Client: A loop phenylalanine, ringed by antibody side chains, stands out in this site. The target is a DUF2442 domain-containing protein, and the binder is an antibody Fv.

Target: MNENDYKPVAVTSVKTLDDYKIELTFDDGCTKIVDLKPLLNKSITEPLKKPDYFSQVKIDNFGGIYWPNTYDICPDFLRYYI

Starting design: VH: QVQLQESGPGLVKPSETLSLTCTVSGGSISSFNYLWGWIRQPPGKGLEWIGSIRYNGRANYNPSLKSRVTISVDTSKNQFSLKMNSMTAADTAVYYCARLDSYDPSDGGLSRRGNFAYWGQGTLVTVSS VL: QSALTQPPSVSGAPGQRVAISCTGSSANLNDGILVHWYQQLPRTAPKLLIYGNDKRPSGVPDRFSGSQSGTSASLVITGLQPEDEADYFCQSFDYEEQAEVFGTGTKVTVL

Here is the predicted structure of the unmutated complex.
């Protein structure tokens, strides 16, 4: 992905939903439901398929989201590319 | 082709604040795929990560330094900066700026799996009265 | 504060093989955490040598290879050459500290 013209964002809240979806709120006021199922196609994302593990998502200091096994997703990707 | 260059004073008195700037050329600091880091190396010693910043202005810091470090970004100048308060002789080091590249940018991954692909040449900062 | 542990030095004659270990805790070196390696020639900045445990950036000779298993990673240099005399650092991410961490560094001496 190249440089972009979008405003930089950060996740301010994350809530896990059923079926590998998450509800996100960003610091620009946007609230969005994102379907992460299409991303669960790598060995690093295998643990996310278990609901108890999926729910362990946290927000990092950059405003991205991450899981205990180090898989992470930046906020611009979540806001603009999913 | 991206280049990073540190600038700032080479000499700082004890208890004063270090202020360094990294200028990025050949690429934009406003890319969401990268983080921008500061790393230091005392003479003859190893590398210590100080912190990294995203172009949104949010930063992550080495917990041992966090109380006295601030990293900031100025996207209009294509620069990011380090301020470190309360300098002591133990802070004498070469200070590097570097770009942290995502291991797998296709799904937006960043710091937890990333590497420092591009480094500045480094600037020696000596803390001495 | 946290560091990955490396031997302080290793040495070999030209043409020989040397290996550099990088040992961590389960919080900063495990099968889910990638390890990267840097070469630092005297009085120069570090240069990325191996990323993602075992991948070489363009321009890095295939005599450099990396591997990772458990809480350890290894950098191997085969066909050792005089220009390989440098300091080598591993790097990973520490999940508990939420911090980038470097190894203690290894000086490679070519005899």
């Amino acid at each position: 992905m190249n440089e972009n013209d979008y405003k930089p964002v950060a996740v301010t809240s994350v809530k896990t939903l059923d079926d590998y979806k998450i509800e996100l709120t960003f610091d620009d006021g946007c609230t969005k439901i994102v379907d992460l199922k299409p991303l669960l196609n790598k060995s690093i994302t295998e643990p996310l398929k278990k609901p108890d593990y999926f729910s362990q998502v946290k927000i990092d200091n950059f405003g991205g989201i991450y899981w205990p096994n180090t898989y992470d997703i930046c906020p611009d990707f979540l806001r603009y590319y999913i | 082709q991206v280049q990073l260059q540190e600038s700032g004073p080479g000499l700082v008195k004890p208890s004063e604040t270090l202020s360094l700037t990294c200028t990025v050329s050949g690429g934009s600091i406003s890319s969401f795929n990268y983080l921008w880091g500061w790393i230091r190396q005392p003479p003859g010693k190893g590398l210590e990560w100080i912190g990294s910043i995203r172009y949104n202005g949010r930063a992550n810091y080495n917990p041992s330094l966090k109380s006295r470090v601030t990293i900031s970004v100025d996207t209009s100048k294509n620069q990011f900066s380090l301020k470190m308060n309360s300098m002591t002789a133990a802070d004498t080091a070469v200070y590097y700026c570097a770009r942290l590249d995502s291991y797998d940018p296709s799904d937006g991954g960043l710091s937890r799996r990333g590497n420092f692909a591009y480094w500045g040449q480094g600037t020696l900062v000596t803390v001495s009265s | 504060q946290s560091a990955l542990t490396q031997p302080p030095s290793v040495s070999g004659a030209p043409g020989q093989r040397v290996a550099i270990s990088c040992t961590g805790s389960s919080a900063n070196l495990n099968d889910g955490i990638l390890v990267h390696w840097y070469q630092q020639l005297p009085r120069t900045a570090p240069k990325l040598l191996i990323y993602g445990n075992d991948k070489r950036p363009s321009g890095v000779p295939d005599r450099f290879s990396g591997s990772q298993s458990g809480t350890s990673a290894s950098l191997v240099i085969t066909g050792l050459q005089p220009e390989d005399e440098a300091d080598y650092f591993c790097q990973s991410f520490d999940y508990e500290e939420q911090a980038e961490v470097f190894g203690t560094g290894t000086k490679v001496t070519v005899l």

Consultant: That is target Phe62, surrounded by VH Leu35 and much of CDR-H2. Numbering runs sequentially along each chain, and binder residues carry a VH or VL prefix. Every structure and binding verdict here is computed rather than measured.

Client: What does swapping VL Gly32 to Asp do to complex formation?

Consultant: It is predicted to favour it, so this candidate becomes the incumbent, the design that further swaps build on. This CDR-L1 position keeps its backbone hydrogen bond to target Thr70, and the new side chain rests against target Asn69. The gain probably comes from covering surface that glycine cannot reach.

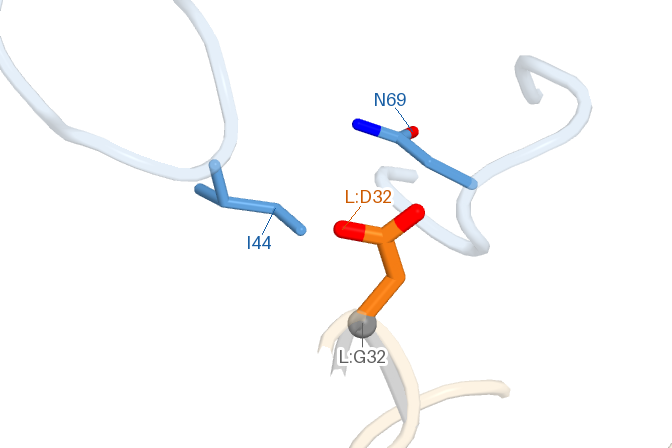
VL Gly32 to Asp, with the old residue in gray, the new in orange, and target Ile44 and Asn69 in blue. The close-ups each come from a single predicted structure, whose polar contacts are dashed; the description keeps to bonds found in a majority of the models.

Client: Could VH Arg58 to Tyr with VH Asp107 to Asn boost binding?

Consultant: Yes, a boost is predicted, and both carry forward. VH Tyr58 lies against target Ala10 and Phe62, as arginine does, and adds a hydrogen bond to target Asp27. In CDR-H3, neutral VH Asn107 gives up the salt bridge to target Lys42 but still hydrogen-bonds to target Tyr71. Other contacts rearrange too, and neither swap can be credited alone.

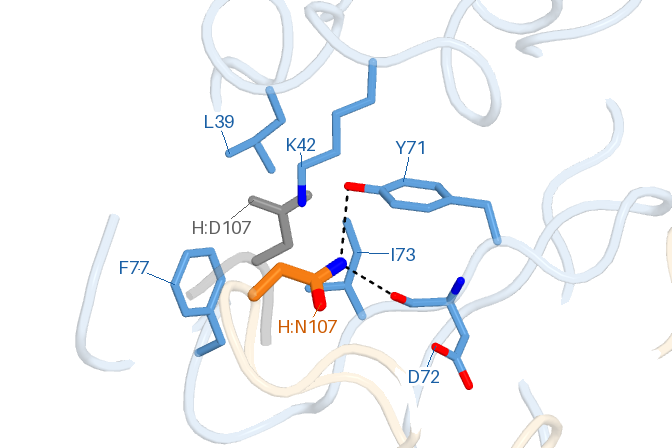
VH Asp107 to Asn, with target Lys42, Tyr71, Asp72 and Phe77.

Client: With VH Phe32 to Tyr and VH Tyr58 to Ser, how does the candidate compare with the incumbent?

Consultant: It is predicted to bind far worse. In CDR-H1, the ring leaves target Cys74, Asp76 and Tyr81 for the target's N-terminal stretch, and the pose shifts. VH Ser58 reaches neither target Ala10 nor Asp27, while VH Tyr55 loses its hold on target Asp76. The added hydroxyl, the missing ring or both could be responsible.

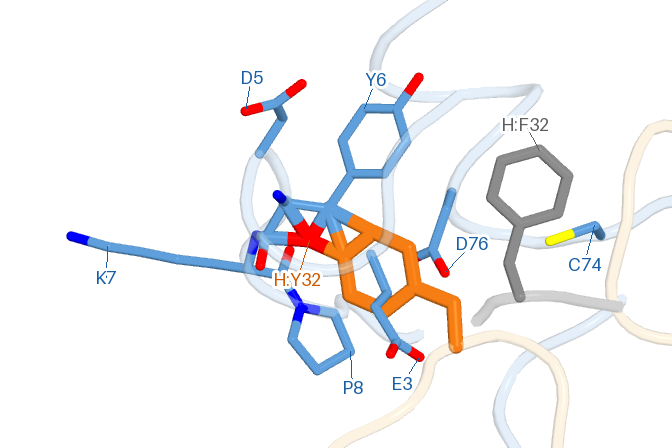
VH Phe32 to Tyr, with target Glu3, Tyr6, Lys7, Pro8, Cys74 and Asp76.

Client: Is VH Asn107 to Gly expected to enhance or reduce affinity?

Consultant: It is expected to reduce it, so asparagine stays. Glycine drops the hydrogen bond to target Tyr71 and only grazes target Phe77. That suggests the polar side chain is useful, although glycine may also loosen the loop.

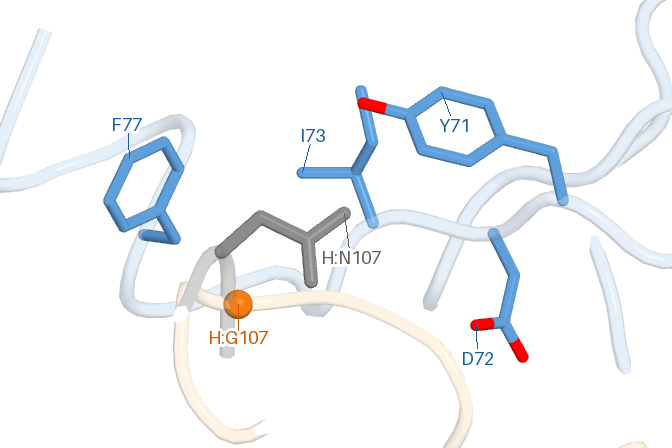
VH Asn107 to Gly, with target Tyr71, Asp72, Ile73 and Phe77.

Client: Does VH Phe32 to Met with VH Asn60 to Ser strengthen or weaken predicted binding?

Consultant: The pair is predicted to strengthen it and joins the incumbent. VH Met32 keeps the contacts with target Cys74, Asp76 and Tyr81, and adds packing and a backbone hydrogen bond to target Glu3. VH Ser60, like asparagine, hydrogen-bonds to target Asn61 and touches target Phe62. A flexible hydrophobic chain may fit better than either ring, but the pairing leaves that unproven.

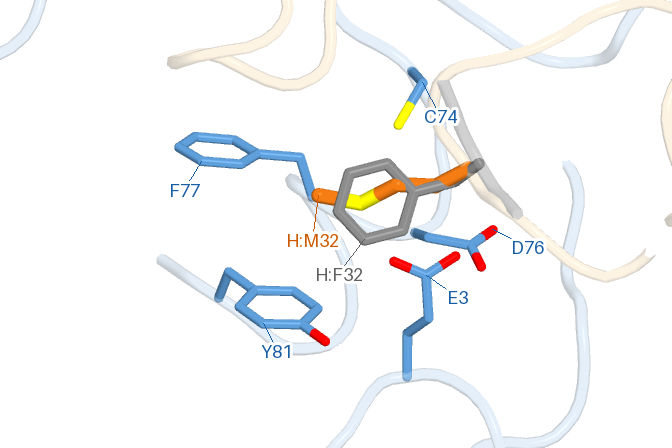
VH Phe32 to Met, with target Glu3, Cys74, Asp76, Phe77 and Tyr81.

Client: How does VH Arg54 to Ser affect complex formation?

Consultant: Complex formation is predicted to be strongly disfavoured. This CDR-H2 arginine lies along target Phe62 and Pro75 and forms a salt bridge with target Asp76. Serine has neither the reach nor the charge, which is the likely explanation, but the candidate cannot be placed reliably on the target.

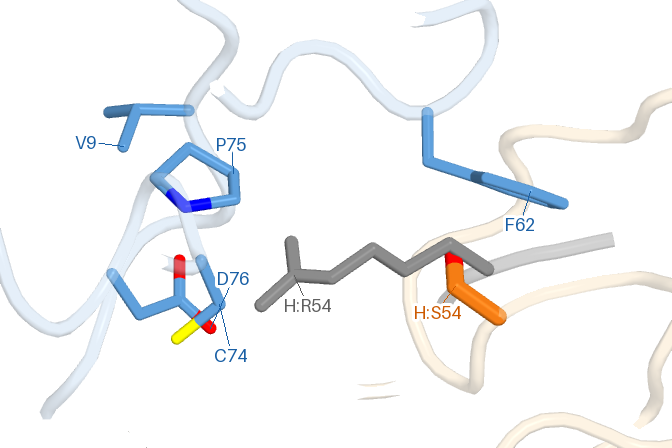
VH Arg54 to Ser, with target Phe62, Pro75 and Asp76.

Client: Could VH Ser60 to Glu with VH Ser106 to Asn boost binding?

Consultant: No, predicted binding falls. VH Glu60 keeps serine's contacts with target Asn61 and Phe62. VH Ser106 only brushes target Lys42 and Phe77, and its replacement finds no consistent partner. These small differences don't explain the decline.

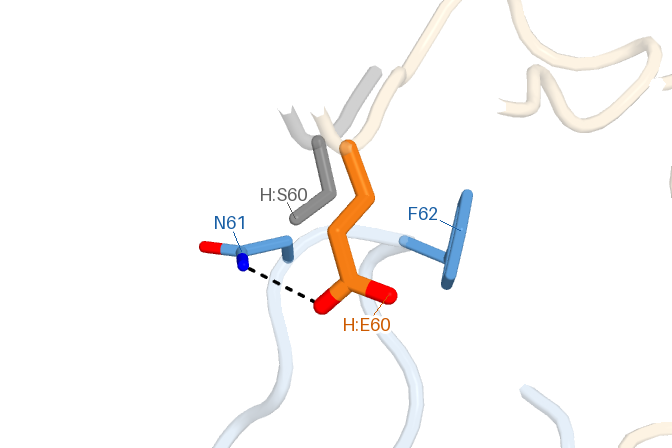
VH Ser60 to Glu, with target Asn61 and Phe62.

Client: After VH Ser28 to Asn and VH Ser52 to Lys, how does binding compare?

Consultant: Modelled binding is far worse than the incumbent's. VH position 28 makes no lasting contact either way. VH Lys52 still touches target Phe62, but VH Asn56 loses its hydrogen bond to that residue's backbone, and VH Tyr55 no longer rests on target Asp76. The longer side chain plausibly crowds its neighbours.

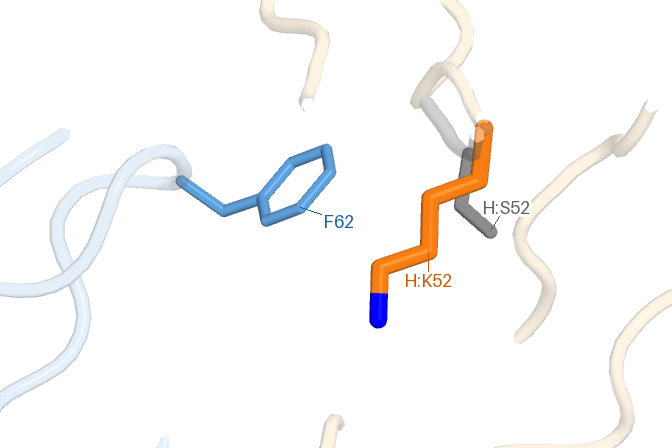
VH Ser52 to Lys, with target Phe62.

Client: Would you expect VH Tyr55 to Arg to raise or lower affinity?

Consultant: It is expected to lower it. Tyrosine lies against target Pro8 and Asp76 and hydrogen-bonds to the latter. Arginine keeps the proline contact, forms a salt bridge with the aspartate and bonds to the backbone of target Glu3. That sounds attractive, so the contacts alone don't explain the loss. Perhaps the rigid ring fits better than a flexible second cation beside VH Arg54.

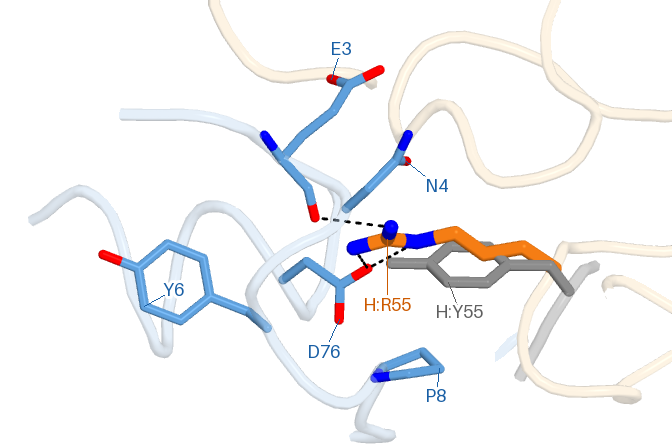
VH Tyr55 to Arg, with target Glu3, Pro8 and Asp76.

Client: Does VH Ser30 to Gly with VH Arg112 to Tyr strengthen or weaken binding?

Consultant: Neither; predicted binding stays about the same, and the incumbent stands. VH position 30 skims target Glu3 either way. VH Tyr112 keeps contact with target Asp72 and trades target Tyr66 and Thr70 for Asp60. That position seems to accept another large side chain, even an uncharged one.

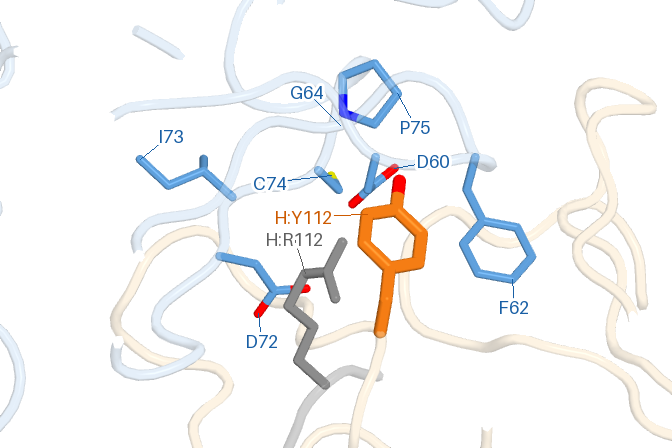
VH Arg112 to Tyr, with the old binder laid onto the new pose, beside target Asp60, Phe62 and Asp72.

Client: What do VH Ser52 to Tyr and VH Arg54 to Lys mean for complex formation?

Consultant: It is predicted to be much less favourable. VH Lys54 preserves the salt bridge to target Asp76 but loses arginine's packing against target Phe62 and Pro75. VH Tyr52 touches target Phe62, yet VH Asn56 again loses its bond to that backbone. Crowding and lost packing may both contribute, and keeping the charge does not rescue the pair.

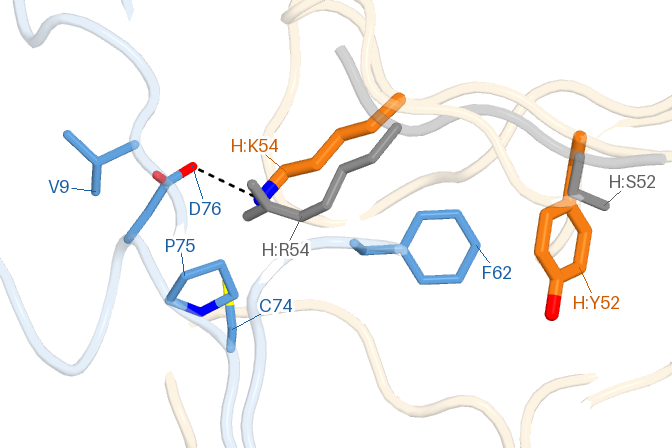
VH Arg54 to Lys and VH Ser52 to Tyr, with target Phe62, Pro75 and Asp76.

Client: Might VH Ser60 to Thr with VL Tyr95 to Asn improve binding?

Consultant: No, the pair is predicted to reduce it. VH Thr60 keeps serine's contacts. In CDR-L3, tyrosine leans on target Tyr66 and Pro68; asparagine keeps the former contact and hydrogen-bonds to the backbone of target Trp67 and Pro68. Meanwhile VH Met32 loses target Cys74 and Tyr81, and VH Ser52 loses target Phe62. Those losses may outweigh the new bonds.

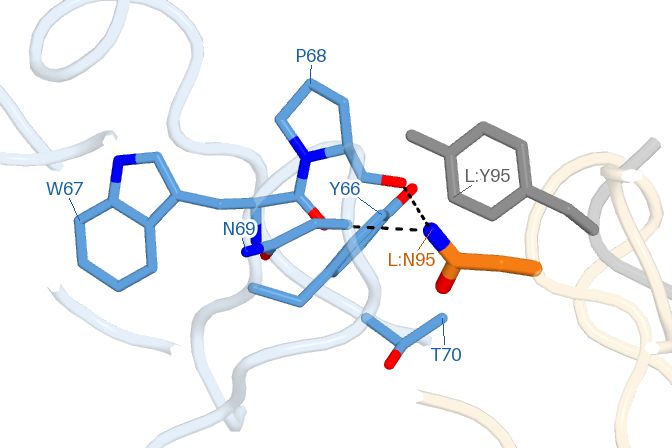
VL Tyr95 to Asn, with target Tyr66, Trp67, Pro68 and Thr70.

Client: How does VH Asn56 to Asp with VH Ala59 to Gly compare with the incumbent?

Consultant: It is predicted to bind far worse, with no trustworthy pose to inspect. VH Asn56 hydrogen-bonds to the backbone of target Val9 and Phe62, whereas VH Ala59 hardly meets the target. Aspartate cannot donate hydrogen bonds as the amide does, and it brings negative charge to an acidic site. That is a plausible cause, though glycine could also unsettle CDR-H2.

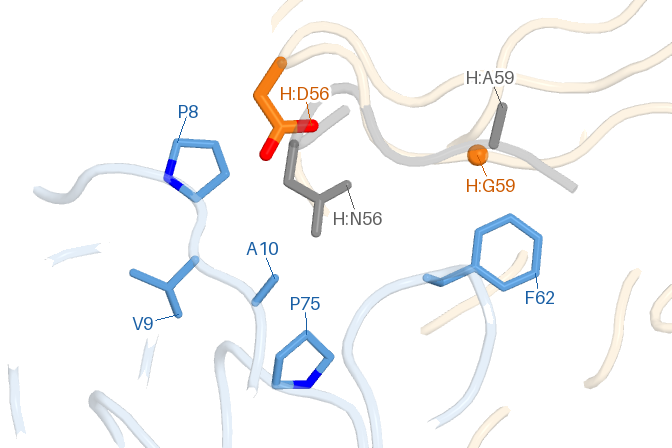
VH Asn56 to Asp and VH Ala59 to Gly, with target Pro8, Val9, Ala10 and Phe62.

Client: Is VH Asp104 to Gly affinity-enhancing or affinity-reducing?

Consultant: It is expected to be sharply reducing. The salt bridge to target Lys42 disappears, glycine merely brushes target Cys74, and the pose shifts. With VH position 107 already neutral, this aspartate is the lysine's only salt-bridge partner, so it probably anchors CDR-H3.

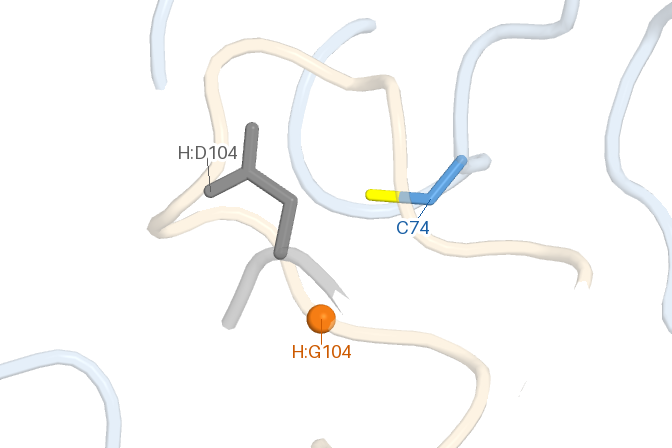
VH Asp104 to Gly, with the old binder laid onto the new pose, beside target Cys74.

Client: Is VH Gly109 to Ala predicted to strengthen or weaken binding?

Consultant: Neither; computed binding is about level, and glycine stays. Both residues make only glancing contact with target Asp72, so the extra methyl appears to be tolerated without adding anything.

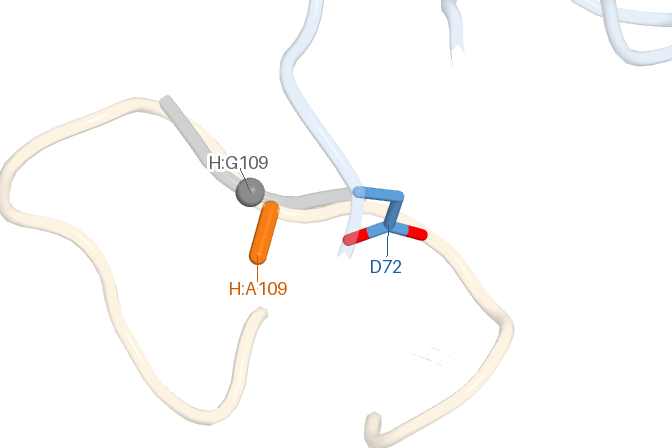
VH Gly109 to Ala, with target Asp72.

Client: Which design comes out best overall?

Consultant: The incumbent, carrying VL Asp32 and VH Met32, Tyr58, Ser60 and Asn107. It is predicted to bind far better than the start, with a confidently modelled interface.

Final design: VH: QVQLQESGPGLVKPSETLSLTCTVSGGSISSMNYLWGWIRQPPGKGLEWIGSIRYNGYASYNPSLKSRVTISVDTSKNQFSLKMNSMTAADTAVYYCARLDSYDPSNGGLSRRGNFAYWGQGTLVTVSS VL: QSALTQPPSVSGAPGQRVAISCTGSSANLNDDILVHWYQQLPRTAPKLLIYGNDKRPSGVPDRFSGSQSGTSASLVITGLQPEDEADYFCQSFDYEEQAEVFGTGTKVTVL

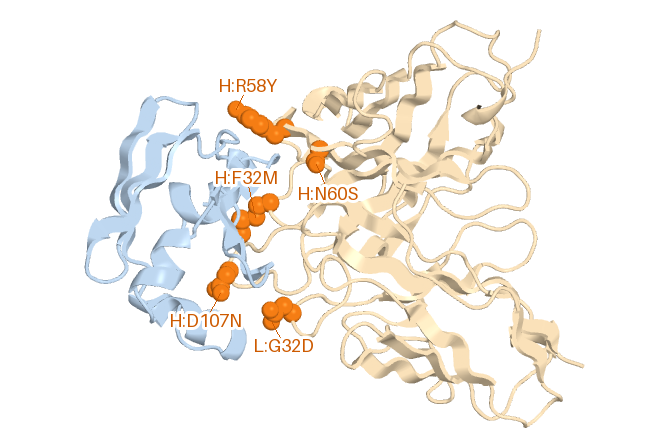
The whole final complex, with the target pale blue, the binder pale orange and side chains that differ from the start as orange spheres.

Client: So what does this target want from a binder?

Consultant: The predictions favour a close CDR-H2 fit around target Phe62 and Asp76. That means VH Arg54 for both packing and charge, aromatic VH Tyr55, the amide of VH Asn56 for the target backbone, and probably a small residue at VH position 52. In CDR-H3, they favour acidic VH Asp104 facing target Lys42 and polar VH Asn107 facing target Tyr71. VL Asp32 helps beside target Asn69, while flexible VH Met32, aromatic VH Tyr58 and small VH Ser60 have support only from paired swaps.

They argue against bulk at VH position 52, an acid at VH position 56, arginine at VH position 55, and stripping the side chains at VH positions 54, 104 or 107. Nor do they reliably reward a new hydrogen bond or salt bridge that comes at the cost of existing packing.